The surface we are looking at belongs to a Trm112 family protein from Rhodanobacteraceae. Our 89-residue minibinder covers a largely hydrophobic patch, formed by a helix near the target's N-terminus and neighbouring loops, with charged residues around the rim.

Here is the target: MDKRLLDILCCPVSKVPVRPLQRQELDALNKAIAAGQVQTVAGVAVQAALSEGLVTTDRKVIYRVEDGIPVMLPEEGIGTLQLTDFPAAA

And here is the starting binder: MSRILKRREKLINELKRIIKEDPGNRPARRLLRFVELVFYQVEAGLMTPEKAKTFKELVKEFLEIPGLDPRVAKVVNEMVKILEELENQ

Folding the sequences together gives this model.
């Protein structure tokens, strides 16, 4: 994902900055997706593993990235409380 | 702001039409995501002139894609105009 784009983006709901998912975070998300345990904010089941995504710096919401551009629609966010193995904040 | 939101709808509908007719048109799909991203930043009150300048530079790069669909290029040029208006606010 282009760093110029990443550097200027904030969550449209909470207005906090976003950052790329780390490998451990992405692994936890994809594990939960494979287990059928993940819904978007709109309640739509997430069925496909993500190759990359963004998370708010407060670690509460994930947005998927498609073709190098994040899908930052409020209703398509993924709350991290659903994710059993999501790493704790440092 | 109402005028900008109506322009948002027109651009999104045109891109969706292009993608429906040509599902393999990756630049159209990427531009649709880019348009949605810009306008959600505007609607959330997160747009600044500096951010608008950066978005404008990024969207102009679509015009460098070899063989770009002219319908997609038209949408890029309209986004440039909108972002210039936002940059000057």
């Amino acid at each position: 994902m282009d760093k110029r784009l990443l550097d200027i983006l904030c969550c449209p709901v909470s207005k906090v900055p976003v950052r790329p998912l780390q490998r451990q975070e992405l692994d936890a998300l994809n594990k939960a997706i494979a287990a059928g345990q993940v819904q978007t904010v709109a309640g739509v089941a997430v069925q496909a593993a993500l190759s990359e995504g963004l998370v708010t710096t407060d670690r509460k919401v994930i947005y998927r990235v498609e073709d190098g551009i994040p899908v930052m629609l409020p209703e398509e966010g993924i709350g991290t409380l659903q994710l059993t193995d999501f790493p704790a904040a440092a | 702001m109402s005028r900008i939101l109506k322009r948002r709808e027109k651009l999104i509908n045109e891109l969706k039409r292009i993608i429906k007719e040509d599902p393999g048109n990756r630049p159209a799909r990427r531009l649709l995501r880019f348009v949605e991203l810009v306008f959600y930043q505007v609607e959330a009150g997160l747009m600044t002139p500096e951010k608008a300048k950066t978005f404008k530079e990024l969207v102009k790069e679509f015009l460098e894609i070899p063989g770009l669909d002219p319908r997609v290029a038209k949408v890029v040029n309209e986004m440039v105009k909108i972002l210039e208006e936002l940059e000057n606010q």

All structures and outcomes are computed, with each edit's effect inferred from a predicted interface rather than measured.

The binder's second helix runs from target D67, across I69 and M72, to P12 and K15. Its third helix lies against target R4, L5 and I8. We compare each candidate with the parent sequence, meaning the best design so far.

We begin with Q41->Y/A44->G, in the second helix. Binder Q41 touches target L9 and hydrogen-bonds to the C10 backbone, while A44 meets target P12 and makes a backbone hydrogen bond to K15. The bottom line is poorer predicted binding. Tyrosine keeps the bond to C10, but glycine has no steady contact. Lost packing and a more flexible helix could be responsible, though we cannot separate the edits.

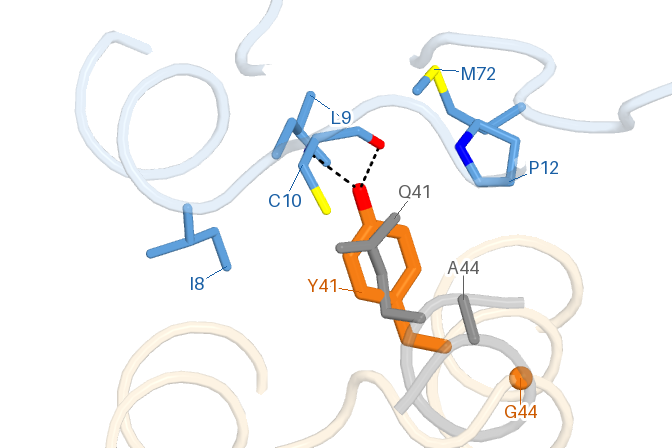
Q41->Y/A44->G, with old side chains in gray, new ones in orange, and target I8, L9, C10, P12 and M72 in blue. Dashes in these pictures mark polar contacts in a single prediction; the discussion ignores those that don't recur across predictions.

Next comes L37->F/Y40->W. Binder L37 sits among target L5, L9, P70 and M72, and Y40 rests on target L73 and P74. Predicted affinity falls far below that of the parent sequence. Phenylalanine reaches only L9 and M72, tryptophan trades L73 for P12, and binder Q41 loses its hydrogen bond. The larger rings may keep the helix from settling.

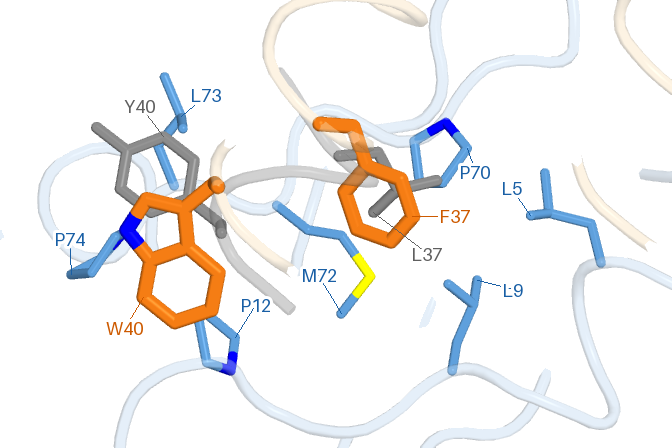
L37->F/Y40->W beside target L9, P12, P70, M72, L73 and P74.

In the third helix, L58->D replaces a leucine lying against target R4 and L5. For binding, this edit is predicted to be very harmful. Aspartate forms a salt bridge with R4, but also sits close to target D2. Charge repulsion and the loss of hydrophobic surface probably outweigh the new bridge.

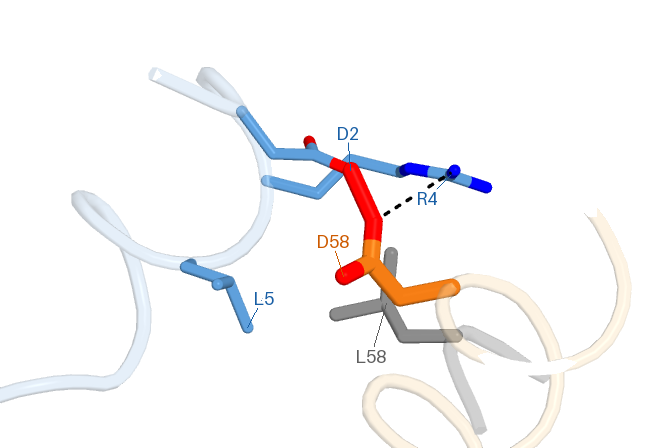
L58->D with target D2, R4 and L5.

E36->Q neutralizes a second-helix glutamate that has no steady target contact. This variant roughly keeps its predicted affinity. Glutamine only grazes target L73, which suggests a peripheral position. The starting design remains our parent sequence.

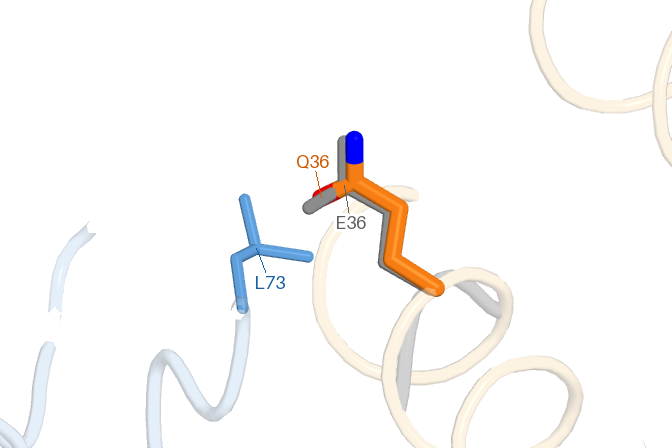
E36->Q next to target L73.

Now take L37->I, which reshapes the side chain facing target L5, L9, P70 and M72. Bearing it, the binder is expected to bind more strongly. Isoleucine gives up L5 and keeps the rest. Binder Y40 gains target P12, and the Q41 hydrogen bond moves to the backbone of target I8. Branching nearer the backbone may seat the helix better. We carry this edit forward.

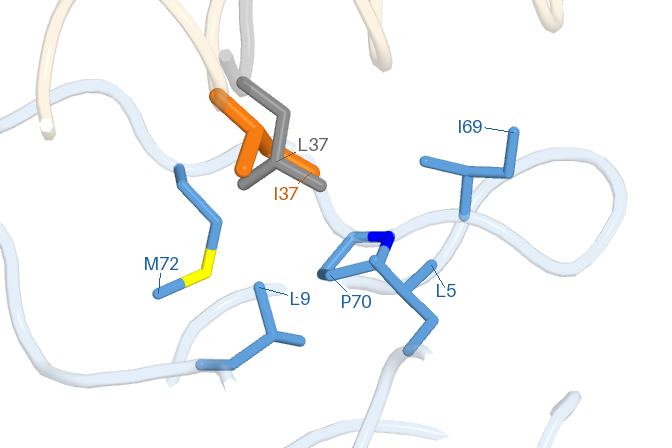
L37->I among target L5, L9, I69, P70 and M72.

The binder is then changed by Q41->L, replacing the amide that bonds to target I8. What follows is a predicted impairment of binding. Leucine merely brushes target I8 and C10, and its side chain cannot hydrogen-bond. This stretch of target backbone seems to prefer a polar partner.

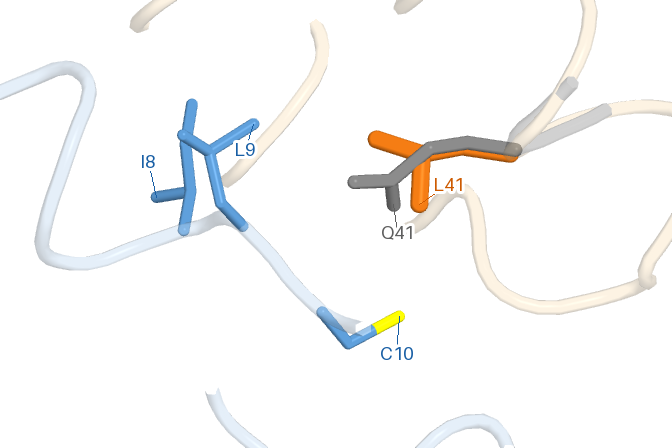
Q41->L with target I8, L9 and C10.

R26->K/R30->F takes us to the early part of the second helix. Binder R26 forms a salt bridge with target D67, while R30 bonds to that residue's backbone and leans on target I69. The upshot is much poorer predicted binding. Lysine finds no steady partner, and phenylalanine lies against D67 and I69 without the hydrogen bond. The pair probably removes a polar anchor on this acidic loop.

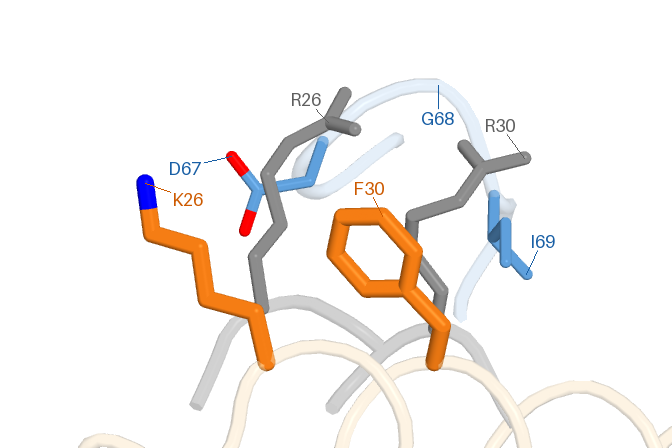
R26->K/R30->F near target D67, G68 and I69.

Consider R33->L/E36->Q. Binder R33 lies over target I69 and V71, bridging to E66 but also approaching the positive R64. Binder E36 now touches target L73. Modelled affinity improves over the parent sequence. Leucine keeps I69 and V71, glutamine keeps L73, and binder R30 gains a salt bridge with target D67. Because E36->Q alone was neutral, relief of repulsion at position 33 is a plausible cause, although that comparison used an earlier parent sequence. Both edits go forward.

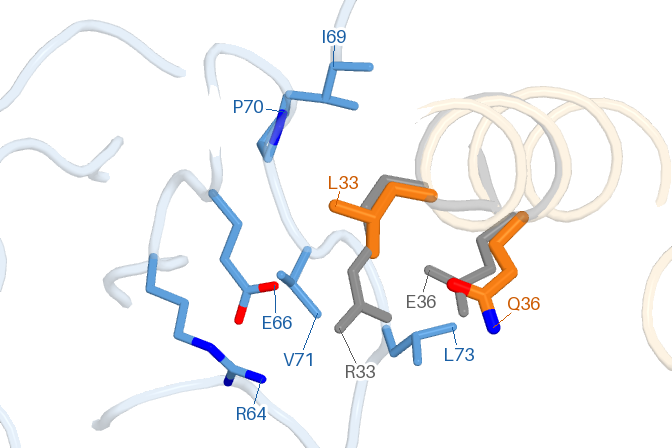
R33->L/E36->Q with target R64, E66, I69, V71 and L73.

The next candidate is R30->E/L33->I. Binder R30 holds target D67 and I69, and L33 covers target I69 and V71. For binding, the pair is computed to be very damaging. Isoleucine preserves the leucine's contacts, but glutamate loses the hydrogen bond and salt bridge and puts a negative charge beside D67. That reversal is the likelier cause.

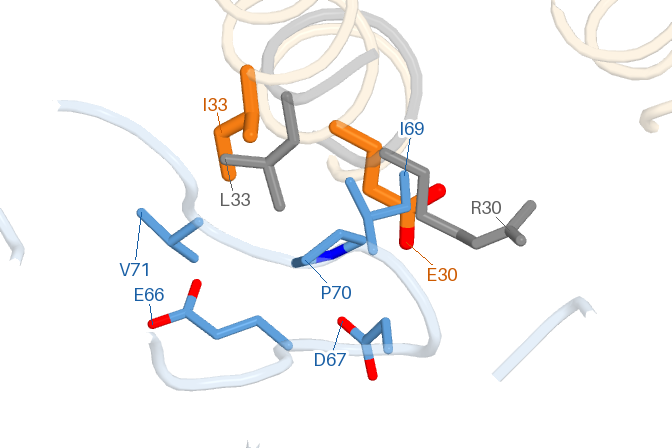
R30->E/L33->I beside target E66, D67, I69 and V71.

I37->A shortens the side chain that meets target L9, P70 and M72. This variant loses predicted affinity. Alanine reaches only M72, so it presumably leaves the hydrophobic centre underfilled.

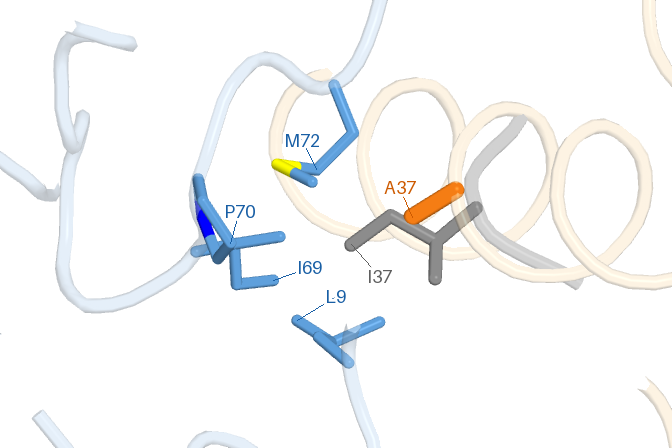
I37->A with target L9, I69, P70 and M72.

Back in the third helix, F55->N replaces a ring resting on target I8. With this substitution, the binder is expected to bind far less strongly. Asparagine makes no steady target contact, and the binder sits in a different pose. The ring may help set how the two proteins line up.

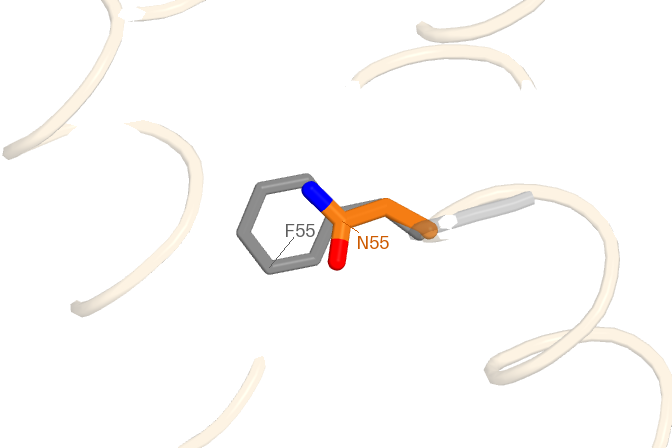
F55->N, with the old binder laid onto the new pose and no target residue near enough to draw.

Now the binder takes L33->R/I37->A, where leucine covers target I69 and V71 and isoleucine meets L9, P70 and M72. Weaker predicted binding follows. Arginine recovers the bridge to target E66, along with its closeness to R64, and alanine again reaches only M72. Since I37->A lost ground alone, it may be enough to explain this result.

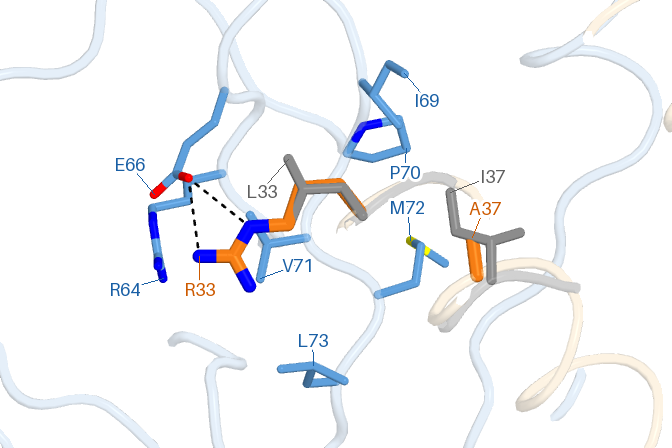
L33->R/I37->A near target R64, E66, I69, P70, V71 and M72.

L33->R/I37->V edits the same residues over the same hydrophobic patch. The bottom line here is a drop in predicted binding. Arginine bridges to target E66, while valine only skims L9, I69, P70 and M72. Even one carbon less may loosen the fit, although the arginine could contribute.

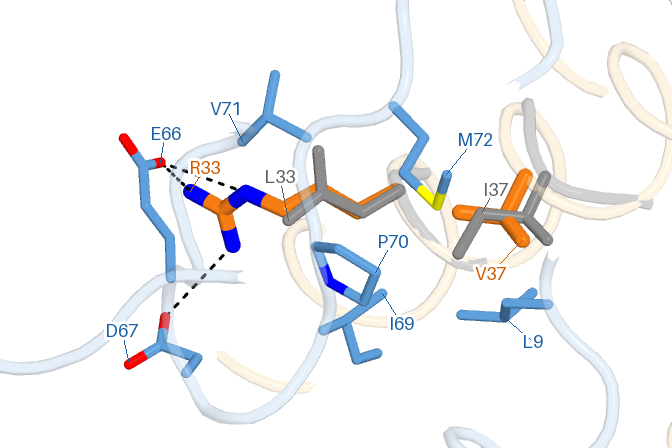
L33->R/I37->V with target L9, E66, I69, P70, V71 and M72.

R8->L/F62->W involves the first and third helices. Binder R8 has no steady target contact, and F62 just brushes target I69. Computed affinity rises above that of the parent sequence. Tryptophan now rests against I69, while the new leucine stays out of the interface. Binder Q41 switches its bond back to target C10, and binder A44 and L46 regain P12 and C10, respectively. The larger ring is a tempting explanation, but the leucine could act through the fold. We keep both edits.

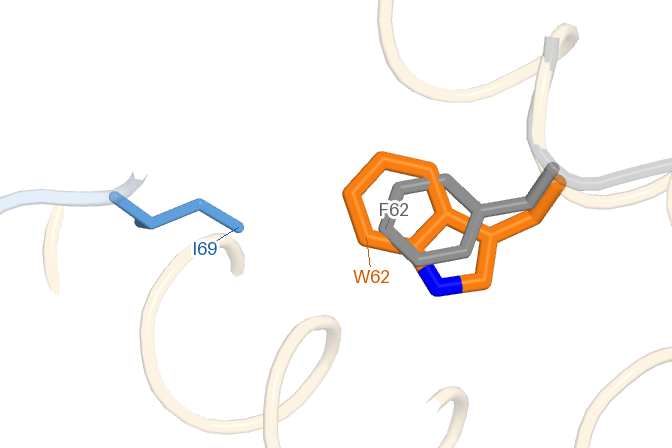
F62->W beside target I69.

In R30->V/Q41->E, the outgoing arginine binds target D67 and the glutamine bonds to the backbone of target C10. For binding, the change is predicted to be harmful. Valine touches D67 and I69 without polar bonds, glutamate only grazes target I8, L9 and C10, and binder W62 loses I69. Neither new side chain ordinarily donates a hydrogen bond, which may explain the decline.

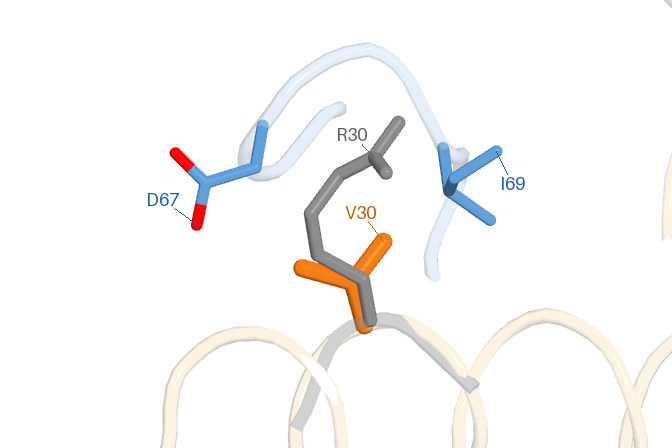
R30->V with target D67 and I69.

Then we have L33->R/Y40->E. Binder L33 covers target I69 and V71, and Y40 lies on target P12, L73 and P74. The variant keeps about the same predicted affinity, and the parent sequence stays. Both new residues retain those contacts, with arginine again bridging to target E66 near R64. Leucine and tyrosine appear dispensable in this setting, though the edits might offset each other.

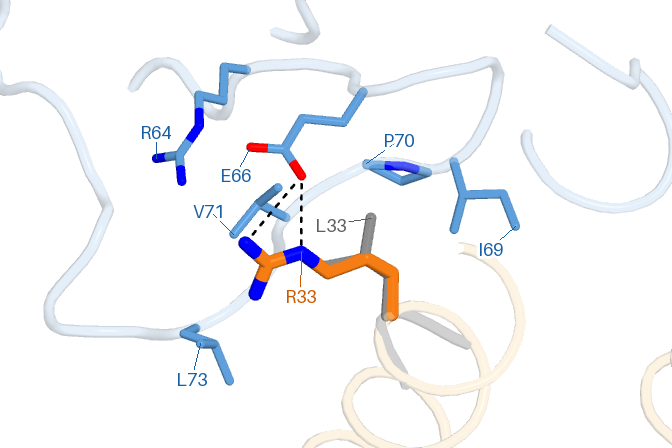
L33->R near target R64, E66, I69 and V71.

L46->A trims a binder loop residue touching target C10 and K15. Bearing this edit, the binder is expected to bind with essentially unchanged strength. Alanine keeps K15 and lets go of C10, suggesting that bulk matters little here. The edit is not carried forward.

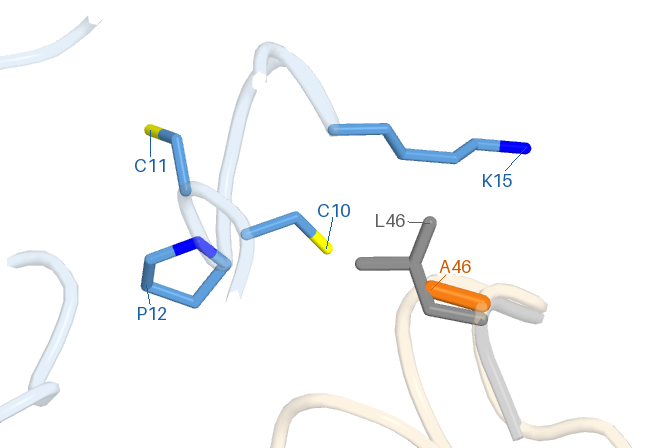
L46->A with target C10, C11, P12 and K15.

The best design overall therefore carries R8->L/R33->L/E36->Q/L37->I/F62->W. It is predicted to bind far better than the start, and its interface is modelled with confidence.

Here is its sequence: MSRILKRLEKLINELKRIIKEDPGNRPARRLLLFVQIVFYQVEAGLMTPEKAKTFKELVKEWLEIPGLDPRVAKVVNEMVKILEELENQ

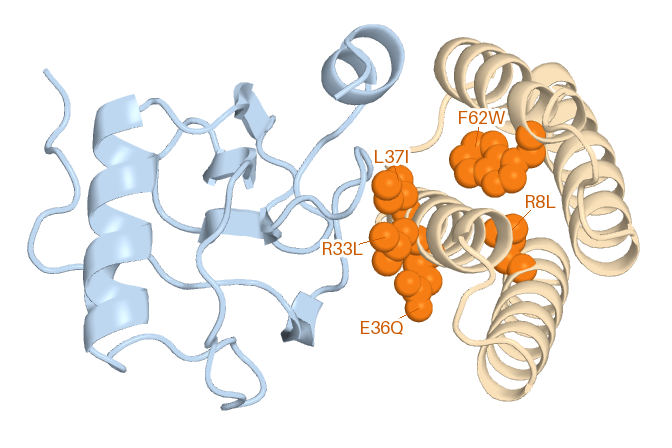
The final complex, with the target pale blue, the binder pale orange, and side chains that differ from the start as orange spheres.

So what does this target want? At the hydrophobic centre, the predictions favor isoleucine at binder position 37. Leucine and alanine do less well, as do the paired edits containing valine or phenylalanine. Against the target's N-terminal helix, they favor hydrophobic F55 and L58, where asparagine and aspartate, respectively, are very costly. Over target I69, binder L33 and W62 are favored, though each arrived with a companion edit and arginine can be tolerated at 33.

Around that core, the predictions favor binder R26 and R30 facing target D67, and Q41 bonding to the target backbone at I8 or C10. Binder positions 36 and 46, and perhaps 40, allow more freedom. The things to avoid are overfilling or hollowing out the centre, stripping away those hydrogen-bond donors, and adding negative charge beside target D2 or D67.